# Minibinder mutations against an EthD family reductase

The target was an EthD family reductase from an unclassified Desulfovibrio.

Target sequence: MALKVIISYDGTGKDRFDRGYYCKNHIPHVRRVWEPFGLLDIRPFFPGIEREAQGTICISQCVFKDKAAMEAAFAAPGTQELMDDIPNFTDLPMQAGILSAMES

Starting binder sequence: QKEYDMYANIMKKFSDEEFVELFAKVISDFKGLDEEKAKKFTRKNLDKFKKIAKEIAEKEEIRENLKNFSEEKKFIALLLLVYEKIKDELQ

This is the structural model for those sequences.
């Protein structure tokens, strides 16, 4: 059963988040590293809830073939390259969490 | 064993119009539907979508997975899960 994982970044309107780089560079890099390990899809979303306080700036859904695929992807050597790429689009910390084991 | 009503807590913080606005943005972004049409669709079906959201939020797996999310992130996540349930009804 497919596994949905979210990757998110919380911040304010003052925090740098380069949406263009994220969508055009980082997301394709994630696909290159994780598709061999069973990533089926990744889709970014920018909620855009108006706020002056901290909120969710970006939330991306990753769909993995199963939990074992997610664990293998997270442990892959190429994943360090993905982590090292984060400063190119944001200084915000990455958060990750399993959302559900649901039908994709 | 404490009973935590995640759905009720989320809906205390977010109005029906916030639900409509955010869910319409999800539909528009993922399906390419015009945002005003997505809002109309969401308003027409709001009671149905809230019922689906409540059913999802009552699942033990979902409560456990979301327990440490902020209330805003719980709301966003819940609406993304509702979208997955209804996406084949679009168009």
């Amino acid at each position: 059963m497919a596994l949905k994982v979210i990757i998110s970044y919380d911040g304010t309107g003052k925090d740098r988040f380069d949406r263009g780089y994220y969508c055009k560079n980082h997301i394709p890099h994630v696909r290159r590293v994780w598709e061999p390990f069973g990533l089926l899809d990744i889709r970014p979303f920018f909620p855009g809830i108006e706020r002056e306080a901290q909120g969710t700036i970006c939330i991306s859904q990753c769909v993995f073939k199963d939990k074992a695929a997610m664990e293998a992807a997270f442990a892959a050597p190429g994943t360090q390259e993905l982590m090292d790429d984060i400063p190119n689009f944001t200084d915000l910390p990455m958060q990750a969490g399993i959302l559900s084991a649901m039908e994709s | 064993q404490k009973e935590y009503d995640m759905y009720a807590n989320i809906m205390k913080k977010f109005s029906d119009e916030e639900f409509v606005e955010l869910f319409a943005k999800v539909i528009s972004d993922f399906k390419g539907l015009d945002e005003e049409k997505a809002k109309k669709f969401t308003r027409k079906n709001l009671d149905k979508f809230k019922k689906i959201a409540k059913e999802i939020a009552e699942k033990e797996e979902i409560r456990e997975n979301l327990k440490n999310f902020s209330e805003e992130k719980k709301f966003i996540a819940l609406l993304l899960l509702v979208y997955e349930k209804i996406k084949d009804e679009l168009q």

All structures and binding effects were predicted by computation, and none was measured.

## E72→T + L81→F

In the starting binder, E72 touched target I49 and G55 and hydrogen-bonded to the T56 backbone, while binder L81 lay against target L99. The double mutant ranked lower than the start. T72 retained only I49, whereas F81 kept L99 and added S100. Threonine was probably too short to reach T56, although neither mutation was tested alone.

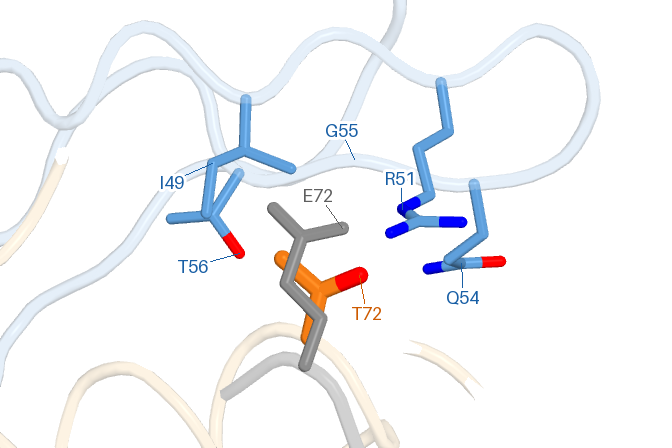
E72→T is shown near target I49, G55 and T56, with the old side chain gray, the new one orange and target residues blue. Throughout, dashed lines are the polar contacts of just the one model drawn; the discussion ignores those that don't recur across predictions.

## E84→L

Binder E84, on helix 5, formed a salt bridge with target K4. Predicted binding was weaker with leucine. L84 still touched K4 but could form no polar bond, which suggested that this site favored a polar side chain.

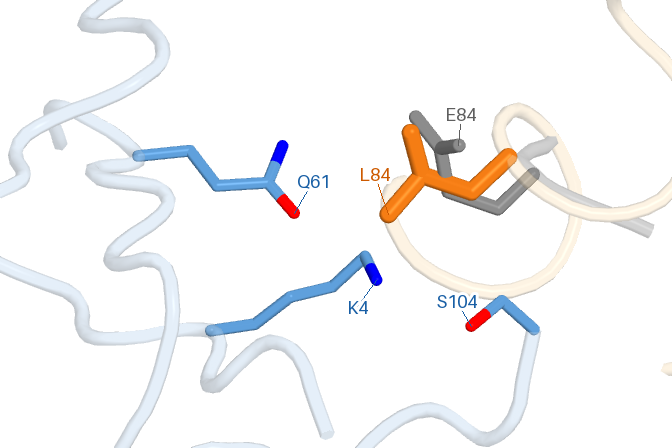
E84→L is shown with target K4, Q61 and S104.

## I62→R

Binder I62, on helix 4, only grazed target L99 and S100. By the model, the mutant was less likely to bind. R62 found no stable partner. Binder E60 and R63 gained hydrogen bonds to S100, but E61 and N65 lost theirs to the target backbone at A101 and L99. The long, charged side chain may have disturbed the seating of the helix.

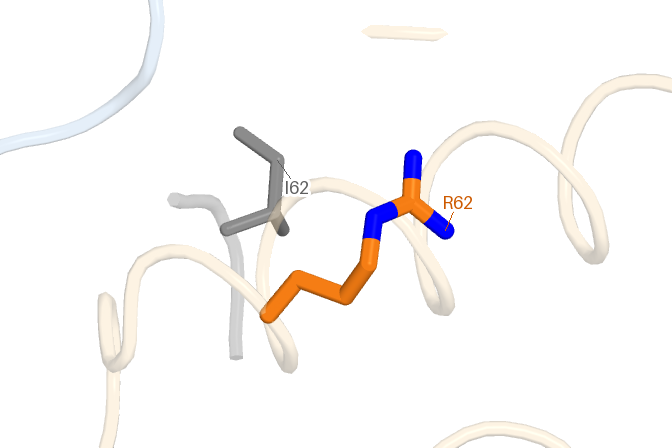
I62→R is shown with the old binder overlaid on the new pose and no target residue near enough to draw.

## K25→Y

On helix 2, binder K25 rested against target F45 and P47. The modelled interaction became weaker with tyrosine. Y25 kept these neighbors and added a hydrogen bond to the F46 backbone, while binder I76 lost target I49. The contacts did not clearly explain the decline.

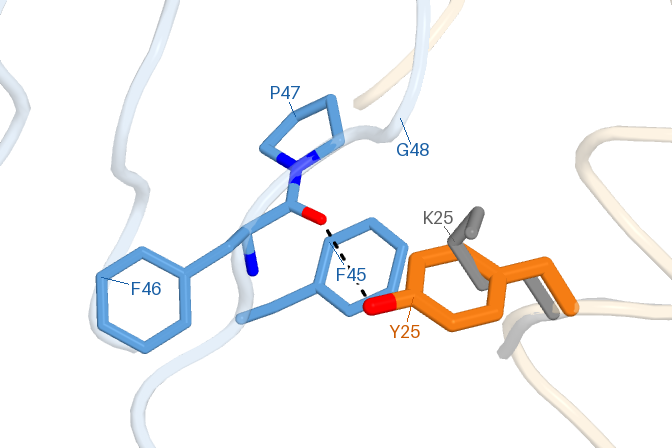
K25→Y is shown beside target F45, F46 and P47.

## D29→Q + E84→N

Binder D29, on helix 2, touched target F45, and E84 paired with target K4. This mutant ranked higher than the start and became the current lead, so both mutations were carried forward.

Q29 kept F45 and hydrogen-bonded to the target F46 backbone, plausibly because glutamine reaches farther than aspartate. N84 gave up the salt bridge but stayed against K4 and bonded to target Q61. Binder K25 also gained a bond to the target P47 backbone. The new hydrogen bonds apparently outweighed the salt bridge and some lost packing elsewhere, though the gain could not be assigned to either mutation alone.

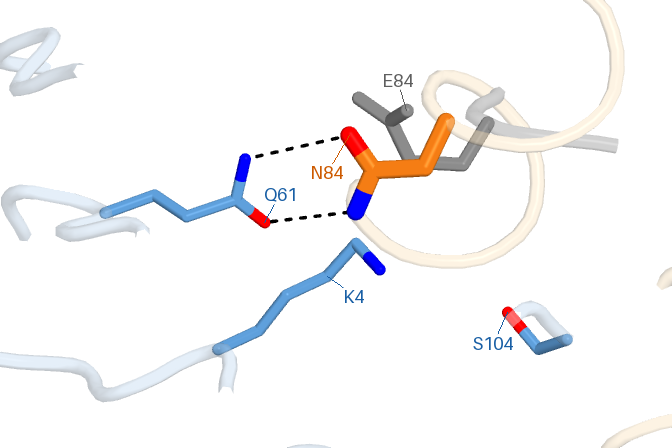
E84→N is shown with target K4, Q61 and S104.

## F69→I

F69, in a binder loop, leaned on target I6. Predicted binding was essentially unchanged, and the current lead was kept. I69 had no persistent target contact, implying that the ring had contributed little.

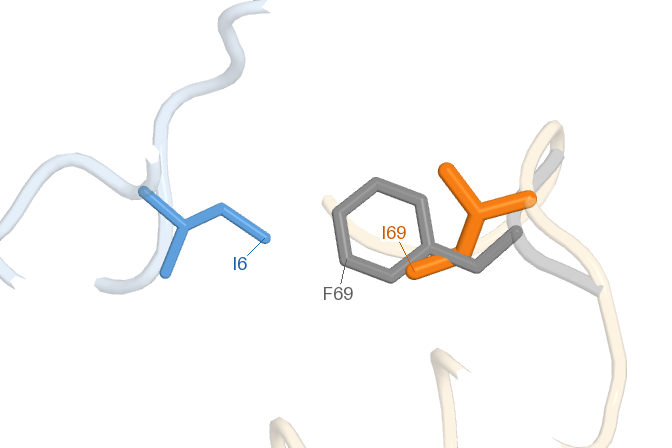
F69→I is shown next to target I6.

## K73→Q

Binder K73, on helix 5, made a salt bridge with target D10 and hydrogen bonds with S8 and Q95. The mutant ranked lower than the current lead. Q73 hydrogen-bonded to the same residues, and new contacts appeared elsewhere, so the likeliest cost was the missing positive charge opposite D10.

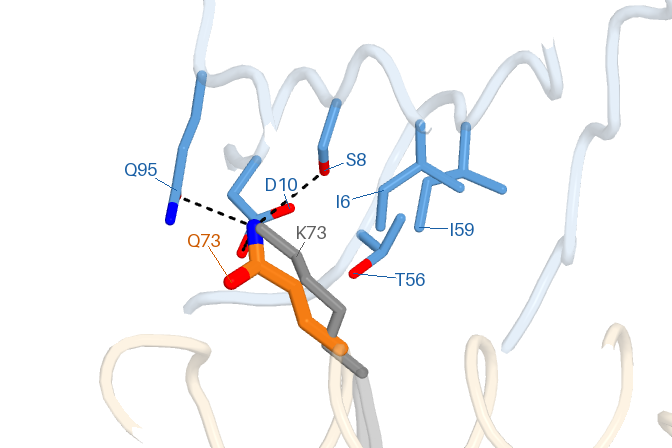
K73→Q is shown among target S8, D10 and Q95.

## L22→F

Binder L22, on helix 2, sat against the hydrophobic target residues F45, P47 and I49. Phenylalanine weakened the modelled interaction. F22 touched only I49, and binder K25 lost its bond to the P47 backbone. The rigid ring probably could not settle against F45 and P47 as leucine had.

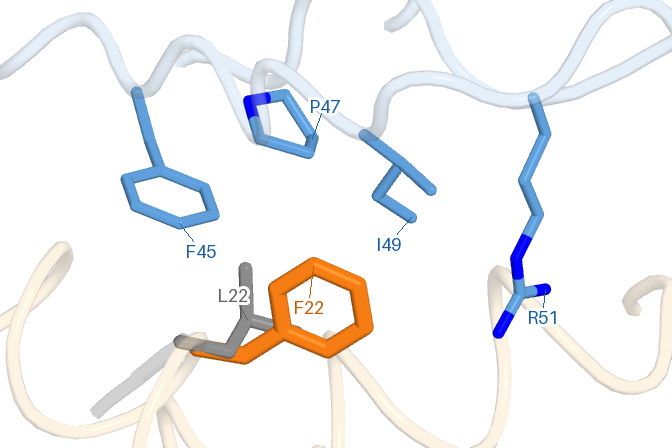
L22→F is shown with target F45, P47 and I49.

## L81→R

Binder L81, on helix 5, made a hydrophobic contact with target L99. With arginine, the design was less likely to bind, by the model. R81 kept L99 and formed a salt bridge with target E103, but binder F69 and N84 lost contact with target I6 and K4, respectively. The new charge pair evidently did not make up for the disturbed packing.

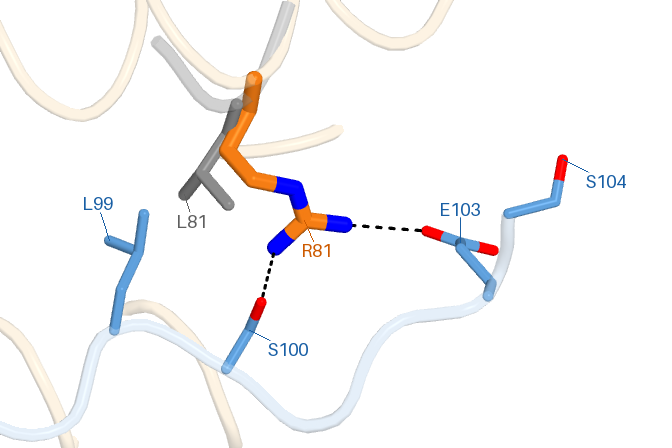
L81→R is shown near target L99 and E103.

## E61→L + L81→V

Binder E61, on helix 4, touched target A101 and bonded to its backbone, while L81 contacted target L99. Predicted binding was far weaker for this mutant. L61 only brushed target S100, V81 met K4 instead of L99, and the binder shifted. Hydrogen bonds from binder F30 to target R43 and from binder N65 to the L99 backbone also disappeared. Either mutation, or both, may have removed a contact that held the binder in position.

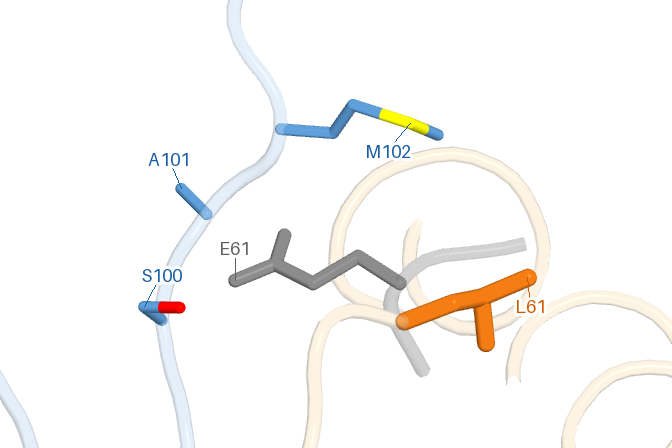
E61→L is shown beside target S100, A101 and M102.

## K25→L + F30→R

Binder K25 touched target F45 and bonded to the P47 backbone. F30, also on helix 2, lay against target R43 and F45 and bonded to R43 through its own backbone. The mutant ranked far lower. The binder changed position, leaving L25 against F45 and R30 against R43 without those hydrogen bonds. Repulsion between the arginines was a plausible cause, but it could not be separated from the loss of K25.

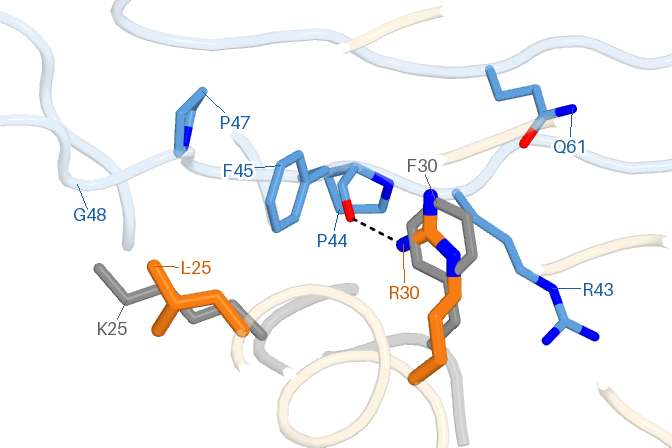
K25→L + F30→R is shown with target R43, F45 and P47.

## I62→A

In the current lead, binder I62 touched target S100. Alanine left the modelled interaction about the same and was not adopted. A62 had no lasting partner, while binder L80 picked up target L99. The earlier arginine penalty therefore probably arose from added bulk or charge rather than from removing isoleucine.

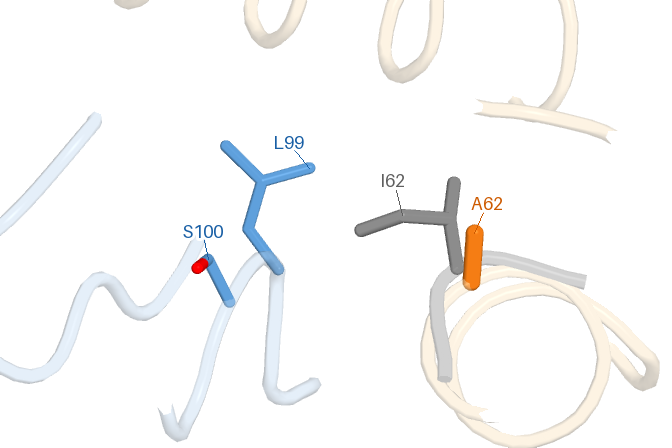
I62→A is shown near target L99 and S100.

## N65→E

Binder N65, on helix 4, contacted target I98 and hydrogen-bonded to the L99 backbone. By the model, this mutant was much less likely to bind. E65 kept I98 but bonded to target S100 instead of L99. Binder E61 lost its bond to A101, F69 its contact with I6, and E72 a salt bridge with target R51, which paired with binder E18. Unlike asparagine, a charged glutamate side chain cannot donate a hydrogen bond, which may have changed how the helix met the target strand.

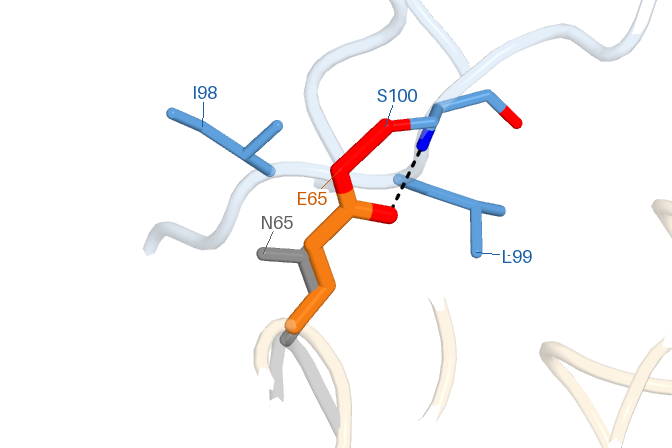
N65→E is shown along target I98, L99 and S100.

## F30→I

Binder F30 contacted target R43 and F45, with its backbone bonded to R43. The isoleucine mutant ranked about level with the current lead, which was retained. I30 still touched R43 but lost F45 and the hydrogen bond. New contacts, including those of binder F14 and E18 with target R51, may have compensated.

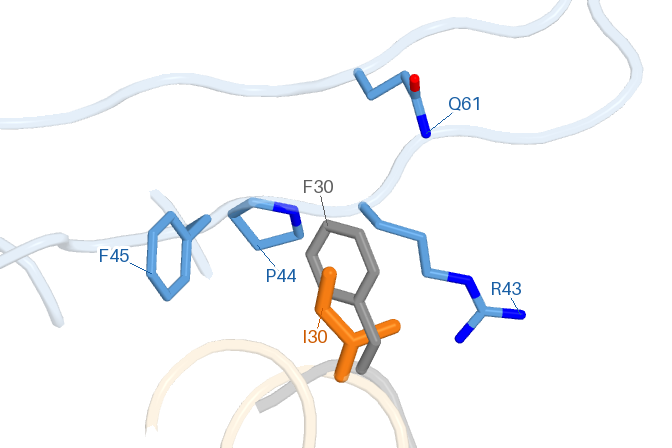
F30→I is shown with target R43, P44, F45 and Q61.

## F30→W

The same binder phenylalanine, lying against target R43 and F45, was next replaced by tryptophan. Predicted binding was stronger, and this mutant became the current lead. W30 preserved the existing contacts, reached target Q61 and hydrogen-bonded to the P44 backbone, while binder L80 gained contact with F45. The indole probably suited this strand because it combined a broader packing surface with an NH donor that phenylalanine and isoleucine lack.

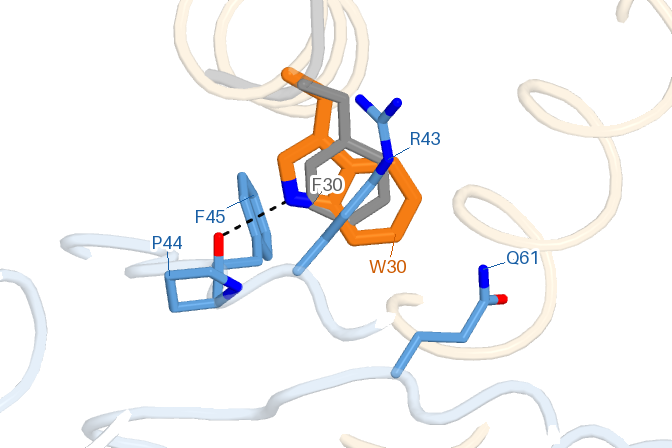
F30→W is shown with target R43, P44, F45 and Q61.

## L22→M

Binder L22 still touched target F45, P47 and I49. The modelled interaction hardly changed with methionine, so leucine stayed. M22 kept F45 and P47 but lost I49. Together with the phenylalanine result, this suggested that F45 and P47 were the more important partners.

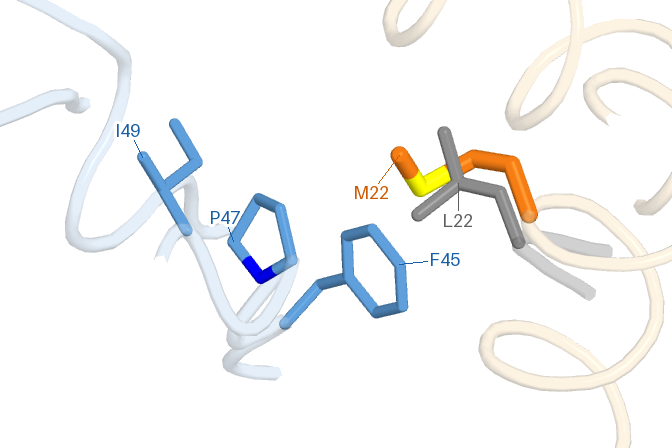
L22→M is shown beside target F45, P47 and I49.

## K85→L

Binder K85, on helix 5, touched S104 at the target's C terminus. The mutant was about as likely to bind, by the model, and was not carried forward. L85 contacted target E103 instead, suggesting little need for a charge here.

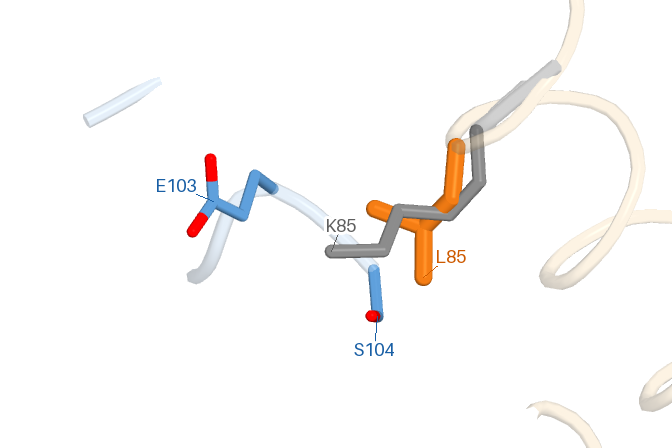
K85→L is shown near target E103 and S104.

## I56→L + F69→L

Binder I56, on helix 3, had no regular contact with the target, while F69 touched target I6. The ranking was essentially unchanged, and the current lead stood. L56 remained out of contact, L69 only skimmed I6, and binder K25 gained a bond to the target G48 backbone. The ring at position 69 again appeared dispensable.

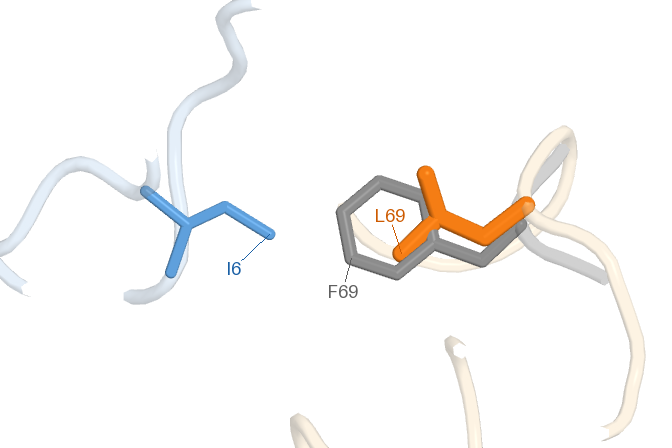
F69→L is shown next to target I6.

## D29→Q + F30→W + E84→N

The best design overall combined these mutations. It ranked far higher than the start, and its interface was predicted with confidence.

Final binder sequence: QKEYDMYANIMKKFSDEEFVELFAKVISQWKGLDEEKAKKFTRKNLDKFKKIAKEIAEKEEIRENLKNFSEEKKFIALLLLVYNKIKDELQ

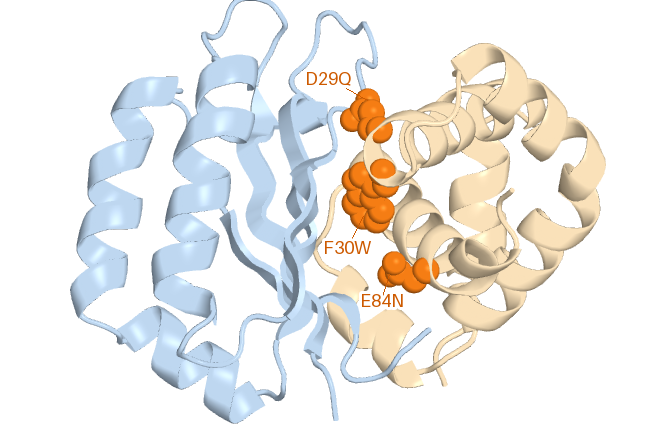
The final complex is shown with the target pale blue, the binder pale orange and the side chains of D29→Q + F30→W + E84→N as orange spheres.

The predictions favored a binder that covered the target's hydrophobic patch at F45 and P47 and hydrogen-bonded to the surrounding backbone. On helix 2, this meant leucine or methionine at 22, lysine at 25, glutamine at 29 and tryptophan at 30. Binder V26, I76 and L80 also covered this patch but were not varied.

On helix 4, the model preferred E61 and the amide of N65, bonded to the target backbone at A101 and L99. On helix 5, it favored E72 reaching target T56 and R51, a positive K73 opposite target D10, a hydrophobic L81 against target L99, and a polar residue at 84 near target K4 and Q61. The support for binder Q29, N84, E61 and E72 came from paired mutations.

Binder positions 62, 69 and 85 tolerated the aliphatic replacements tried. The predictions argued against phenylalanine at 22, tyrosine at 25, arginine at 62 or 81, glutamate at 65, glutamine at 73 and leucine at 84, and strongly against the pairs that displaced the binder, K25→L + F30→R and E61→L + L81→V.